# Substitutions in a minibinder against General stress protein 14

A loop methionine stood out at the modelled binding site on General stress protein 14 from Bacillales, offering a greasy surface among polar and aromatic neighbours. The starting design was a helical minibinder of 68 residues. All structures and effects described here were computed, not measured.

Target sequence: MKTLVLVFHPDLIASRVNRRLTDEMEKQDGVTVHRVYEVYPDEKIDVSAEHRLLEQHDRIVLQFPFYWYSTPSLLKKWEDAVLTYGWAYGSKGNKLHGKELLIAVSTGAAQENYRPDGNFKYTVPELLRPFQATSNLIGTRYLEPFIVYGVMQHLSDEELEQSAKEYVAYALNPELALLAAR

Starting binder sequence: RRKKTPLDEDFEKMEEYVQEILRSPDREKLLRQFGADLDPPSAALLIQHSEDPEVKRVLREVMEKYMQ

Predicted starting complex, target first:
């Protein structure tokens, strides 16, 4: 199984959490890391290059910090530019069909805020439902998201190390799609 | 006095860590690193409430990368 990790962080080099998660994944066999903000500092996306990269992998991971209950802006631009009619959707747009889609997200606020009785009212998986709708349109199998909560509280080195190990174990589990189907 | 919410606890922990950073000889590096992990509204809150000019400066630089 070949895994592509698209990292959407506007300053990944400075990030402690997202960088550590990225570095741990990049060490793994069969994993390609694509640091989208660094590849496209002018946000001019090379659509053909992105298409070739996506076609070469079986599992696509979108990794990003949770901004305004959603994503950094470049991820939306990337979707608009890359998920084109006749390639990603439409009667002939089957290039992503059967591939797997995993969201890997970090949040500022603690998990308790992301509950019906919490400050934000909705869980993180509920707030990610637009990605699930996109996945249905482009024919990918949508996997349960991986979430690192509460970076505002400053994860200890031990907590971060454990999160990085859990990320790899979860995201690279070849049977993850069978668990989600159940 | 109203009950402390999980979001109140998040803000208290965030403020505690910033005070720890300010006592470190590596404070600018740690501020930049922490700011890069925060979401934009949390970073803006630290800028607004901090009395330390270095906190304000570093976090403003971080926010410029969010808001380009």
């Amino acid at each position: 199984m070949k895994t592509l990790v698209l990292v959407f962080h506007p300053d990944l080099i400075a990030s402690r959490v997202n960088r550590r998660l990225t570095d741990e994944m990049e060490k793994q066999d069969g994993v390609t890391v694509h640091r989208v903000y660094e590849v496209y500092p002018d946000e001019k996306i090379d659509v053909s290059a992105e298409h070739r990269l996506l076609e070469q992998h079986d599992r696509i991971v979108l990794q990003f910090p949770f901004y305004w209950y959603s994503t950094p802006s470049l991820l939306k631009k990337w979707e608009d530019a890359v998920l084109t009619y006749g390639w990603a959707y439409g009667s002939k747009g089957n290039k992503l069909h059967g591939k797997e889609l995993l969201i890997a997200v970090s949040t500022g606020a603690a998990q308790e805020n992301y509950r019906p009785d919490g400050n934000f009212k909705y869980t993180v998986p509920e707030l990610l439902r637009p990605f699930q709708a996109t996945s249905n349109l482009i024919g990918t199998r949508y996997l349960e998201p991986f979430i690192v909560y509460g970076v505002m509280q400053h994860l200890s080195d031990e907590e971060l190390e454990q999160s990085a190990k859990e990320y790899v174990a979860y995201a690279l589990n070849p049977e993850l799609a069978l668990l989600a189907a159940r | 006095r109203r009950k402390k919410t999980p979001l109140d606890e998040d803000f208290e922990k965030m403020e505690e860590y910033v005070q720890e950073i300010l006592r470190s000889p590596d404070r600018e590096k740690l501020l930049r690193q922490f700011g890069a992990d925060l979401d934009p509204p949390s970073a803006a809150l630290l800028i607004q409430h901090s009395e330390d000019p270095e906190v304000k400066r570093v976090l403003r630089e971080v926010m410029e990368k969010y808001m380009q």

Each mutant was made from, and compared with, the best design so far, called the incumbent. Substitutions always refer to the binder.

## 1. Q33E

Binder Q33, in helix 2, lay against target R16. The predicted consequence of Q33E for complex formation was negligible. Glutamate kept the contact but formed no salt bridge, which may explain why the complementary charge brought nothing.

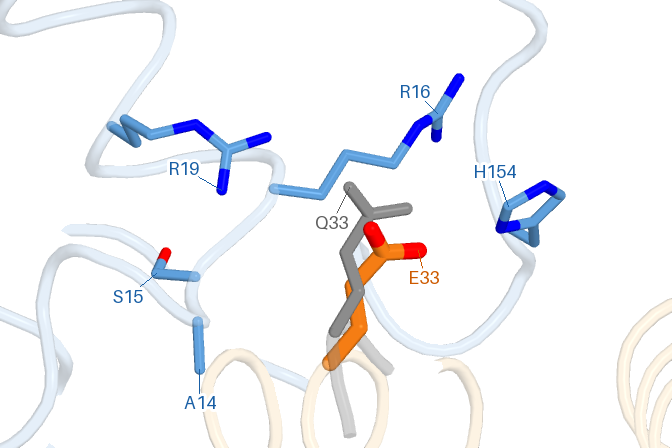
Q33E near target S15 and R16, with the old side chain gray, the new one orange and target residues blue. Dashes in these pictures mark polar contacts in a single prediction; the description keeps to bonds found in a majority of the models.

## 2. Y66F

Binder Y66, in helix 4, rested on target P10. When Y66F was introduced, the modelled complex was about as tight as before. Phenylalanine made no lasting contact, suggesting that the original one mattered little.

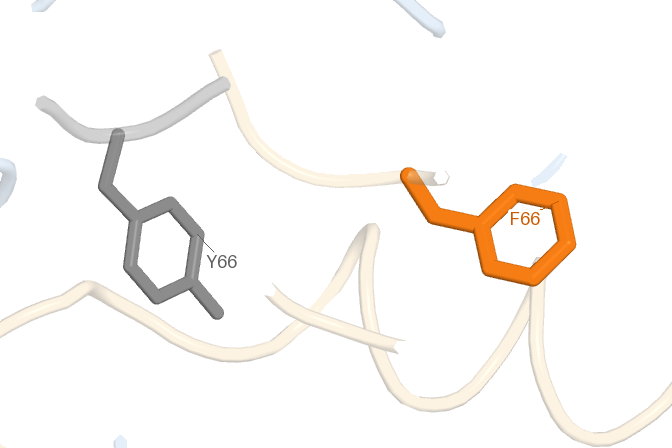
Y66F, with no target residue close enough to draw.

## 3. K65R

Binder K65, also in helix 4, formed a salt bridge with target D11. The predicted interaction was essentially unaffected by K65R. Arginine preserved the charge but lost the contact, so this ion pair appeared dispensable.

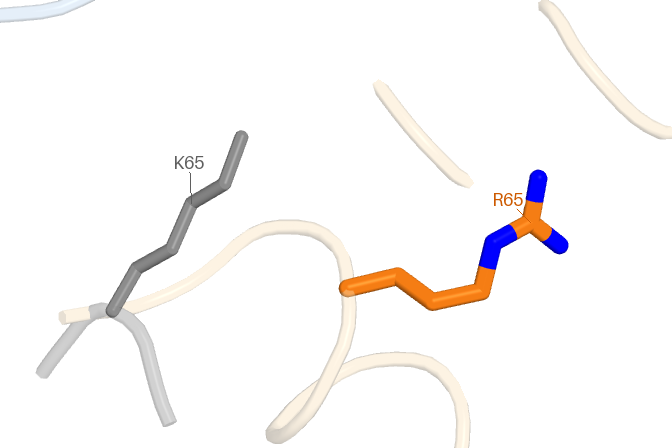
K65R, with no target residue within drawing range.

## 4. D10V and Y17R

In helix 1, binder D10 hydrogen-bonded to target N113, Q153 and the A110 backbone, while binder Y17 lay against target H154. The pair's predicted consequence for binding was a large loss. No reliable pose emerged. Valine cannot make aspartate's side-chain hydrogen bonds and arginine lacks an aromatic ring, but either change could have been responsible.

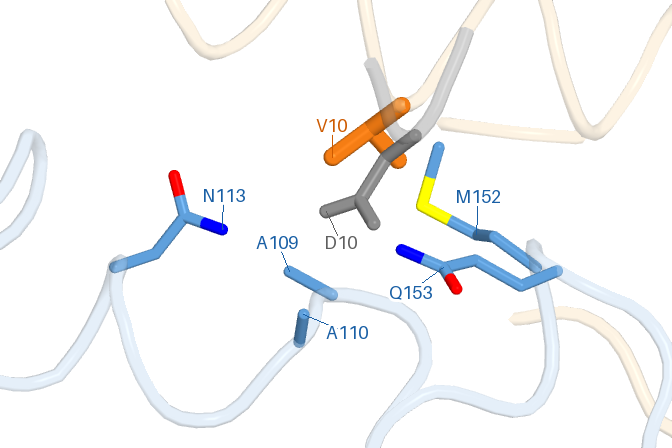
D10V laid onto the incumbent's pose, near target A110, N113 and Q153.

## 5. L7Y and K65V

Binder L7, in helix 1, touched target N113, N119 and F120 and made a backbone hydrogen bond to N113; binder K65 paired with target D11. With both replaced, the modelled complex was little different. Tyrosine met target E112 and N113 and bonded to the E112 backbone, perhaps offsetting its lost contacts. Valine made no steady contact.

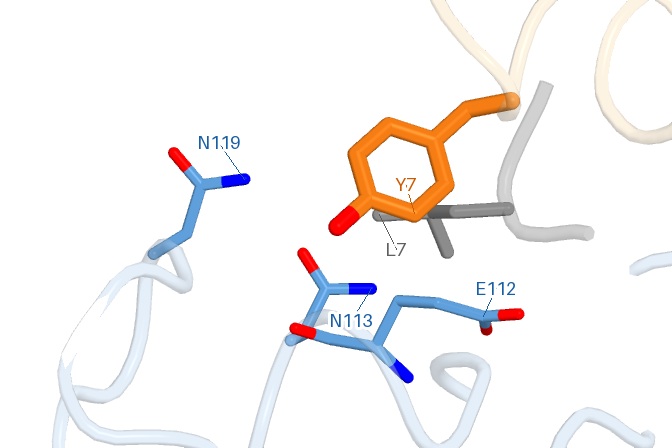
L7Y near target E112, N113 and N119.

## 6. L7A and Y66F

Binder L7 lay among target N113, N119 and F120, and binder Y66 against target P10. The double mutant's predicted interaction was about unchanged. Alanine only grazed target E112, and phenylalanine again lost contact. Position 7 thus seemed indifferent to side-chain size in this pose.

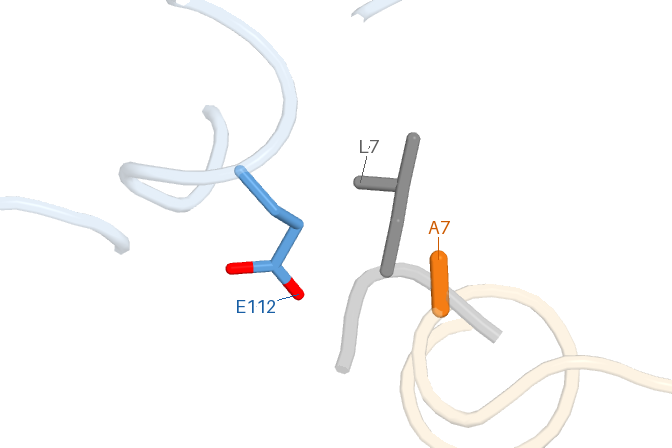
L7A beside target E112.

## 7. K13R

Binder K13, in helix 1, lay against target Q153. The predicted consequence of K13R was a gain in binding, and the mutant became the incumbent. Arginine touched the same residue. Its flat guanidinium group may suit a glutamine amide, but the contacts did not explain the gain.

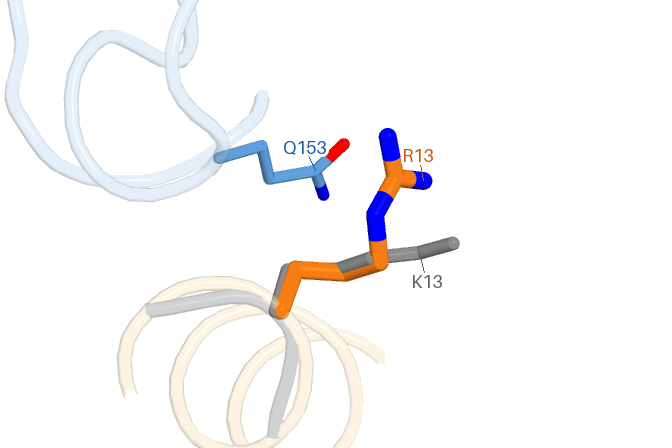
K13R beside target Q153.

## 8. L38G

Binder L38, in the loop between helices 2 and 3, packed against target M152. When L38G was introduced, the modelled complex was tighter, and the substitution was carried forward. Glycine only brushed target Y67, G108 and M152, and the pose shifted. Binder M14 gained target Q153, while binder L7 left target N119 and F120 and reached E112. Less bulk, or greater backbone freedom, probably let the binder seat better.

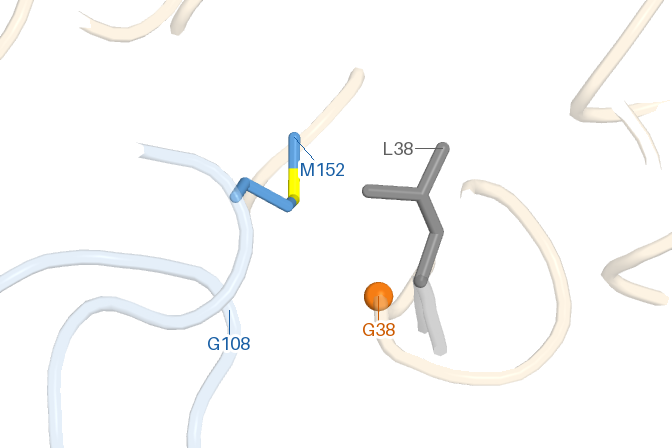
L38G near target G108 and M152.

## 9. D39E

In the new incumbent, binder loop residue D39 hydrogen-bonded to the backbone of target G108. The predicted interaction suffered severely with D39E. No dependable pose was found. Because the charge was conserved, the extra methylene probably misplaced the carboxylate.

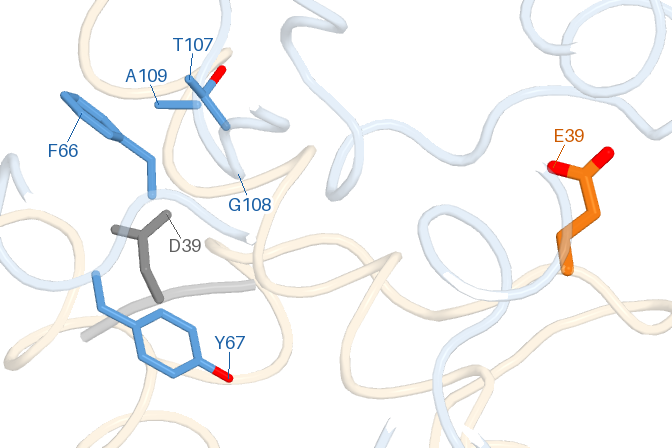
D39E laid onto the incumbent's pose, near target F66, Y67 and G108.

## 10. L45H

Binder L45, in helix 3, packed against target N119 and F120. The predicted consequence of L45H was a loss of binding. Histidine kept both partners, but its polar, rigid ring may have fitted against the phenylalanine less well than leucine did.

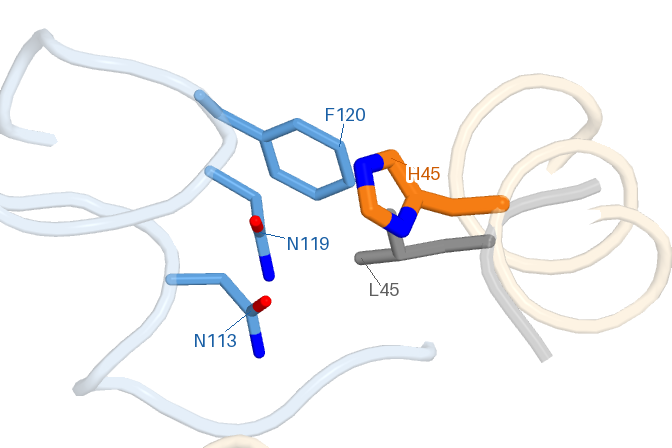
L45H near target N113, N119 and F120.

## 11. D39Y

Binder D39 held the backbone of target G108. When D39Y was introduced, the modelled complex was much weaker. Tyrosine reached target F66, Y67 and W68, but the hydrogen bond vanished, as did the contact of binder S42 with target A109. Aromatic packing apparently could not replace a short polar anchor.

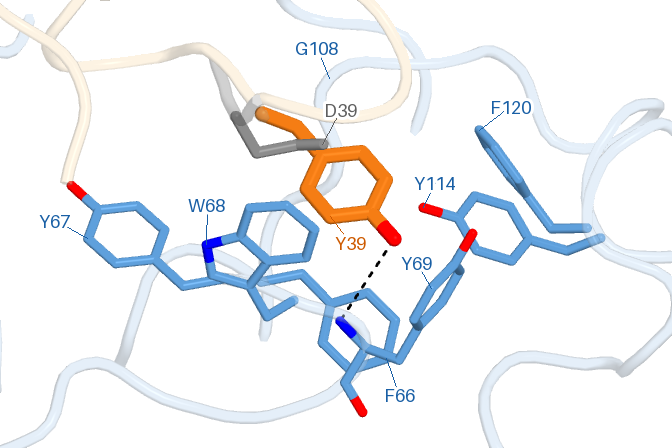
D39Y near target F66, Y67, W68 and G108.

## 12. R32L and L45M

Binder R32, in helix 2, formed a salt bridge with target D11 and touched A14; binder L45 lay on target N119 and F120. The predicted interaction suffered in the double mutant. L32 kept target A14 but lost the salt bridge, while M45 kept both partners and added target N113. The missing ion pair was a plausible cause, though a poorer fit of methionine could not be excluded.

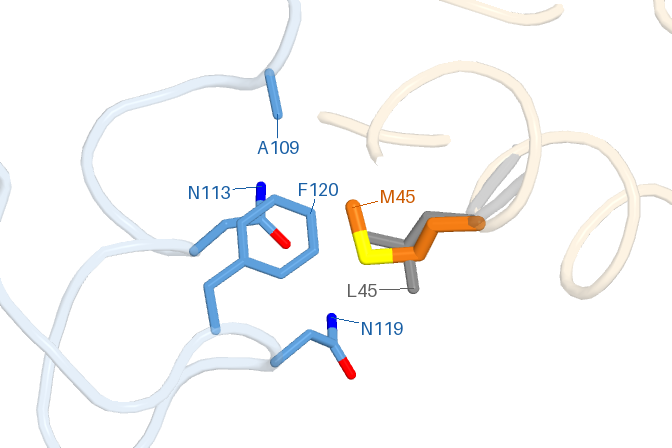
L45M near target N113, N119 and F120.

## 13. D39S

Binder D39 bonded to the main chain at target G108. The predicted consequence of D39S was a large loss of binding. Serine merely skimmed target F66 and M152. Being small and polar was apparently insufficient without aspartate's reach and carboxylate.

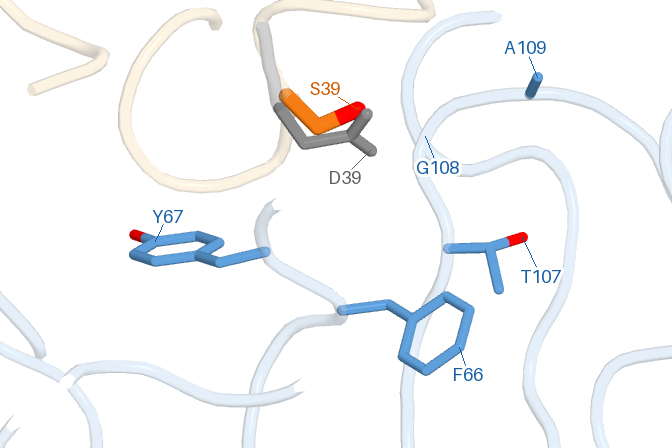
D39S near target F66, Y67 and G108.

## 14. Y17H

Binder Y17 packed against target Q153 and H154. When Y17H was introduced, the modelled complex was far weaker. Histidine retained both contacts and added a hydrogen bond to the target M152 backbone, so the contacts did not account for the loss. Tyrosine's larger ring may have covered this surface better.

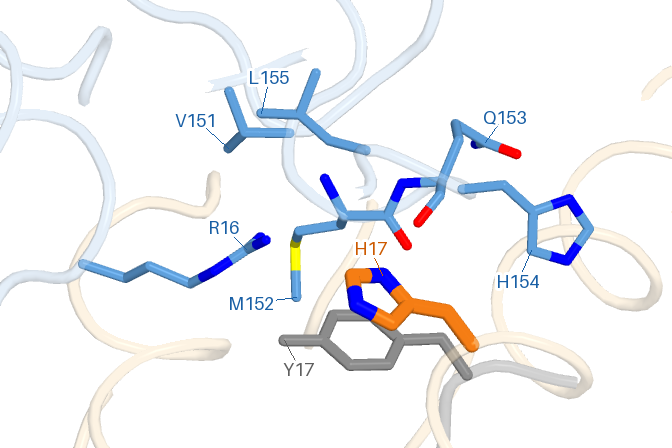
Y17H near target M152, Q153 and H154.

## 15. M14W and D39T

Binder M14, in helix 1, lay on target M152 and Q153, and binder D39 bonded to target G108. The predicted interaction suffered greatly with the pair. Tryptophan added target A109, but threonine lost the hydrogen bond, and binder S42 left target M152. Given the other results at position 39, D39T could have sufficed, leaving the effect of M14W unknown.

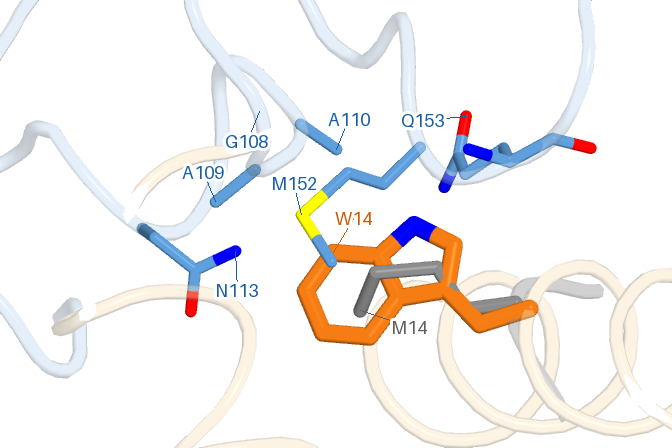
M14W near target A109, M152 and Q153.

## 16. A36R and Q68P

Binder A36, in helix 2, touched target A14 and S15 and bonded through its backbone to target H9; the binder's terminal Q68 had no steady contact. The pair's predicted consequence was a gain in binding, and both were carried forward. Arginine kept the H9 bond and added a backbone hydrogen bond to target Y67 and a salt bridge with target D11. Proline settled against target Y67, and binder D37 gained hydrogen bonds to target H9 and N18. Charge pairing and proline-aromatic packing could each have helped, but neither substitution was tested alone.

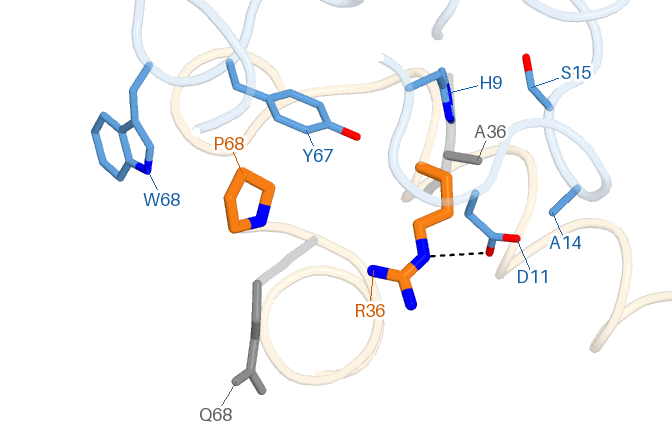
A36R and Q68P near target H9, D11, Y67 and W68.

## 17. V18F

Binder V18, in helix 1, had no stable target contact. When V18F was introduced, the modelled complex was about as tight as before. Phenylalanine likewise stayed clear of the target. Hydrogen bonds from binder E20, R36 and D37 to target H154, Y67 and H9, respectively, disappeared, perhaps offset by new packing on target A14, R16 and V17.

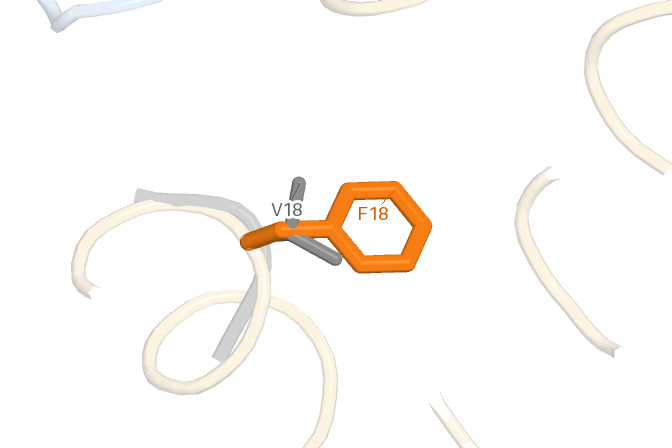
V18F, with no target residue near enough to draw.

## 18. E20F and Q33Y

Binder E20, in helix 1, hydrogen-bonded to target H154, and binder Q33 lay against target R16. The predicted interaction suffered with these substitutions. Phenylalanine lost contact, tyrosine moved to target A14, and binder D37 lost its bonds to target H9 and N18. Similar losses had mostly been tolerated with V18F, so the cause remained uncertain.

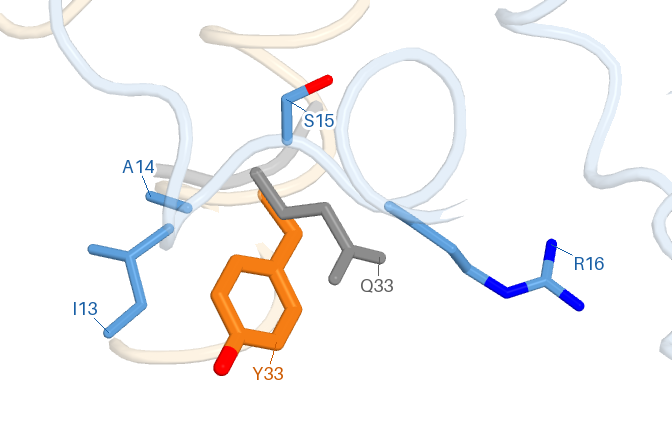
Q33Y near target A14, S15 and R16.

## The best design and what the target wants

The best design carried K13R, L38G, A36R and Q68P, and was predicted to bind far better than the start, with a confidently modelled interface.

Final binder sequence: RRKKTPLDEDFERMEEYVQEILRSPDREKLLRQFGRDGDPPSAALLIQHSEDPEVKRVLREVMEKYMP

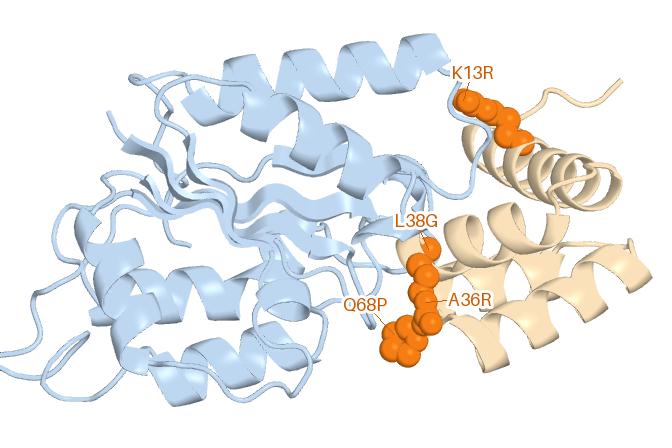
The final complex, with the target pale blue, the binder pale orange and side chains that differ from the start as orange spheres.

The predictions favored a compact loop with glycine at binder position 38 and aspartate at 39, bonded to the target G108 backbone. Longer, smaller and aromatic replacements for that aspartate were all costly. Along target Q153 and H154, they favored arginine at binder position 13 and tyrosine at 17; against target F120, leucine at 45.

Evidence from paired substitutions was less direct, but favored arginines at binder positions 32 and 36 facing target D11, and proline at 68 against target Y67. Binder M14 and F34 covered target M152, while binder D10 and D37 supplied hydrogen bonds, although none was tested alone. Binder positions 7, 18, 65 and 66 appeared tolerant where tested.

The predictions argued against histidine at binder positions 17 and 45, and against exchanging well-placed polar groups for hydrophobic bulk merely to add contacts.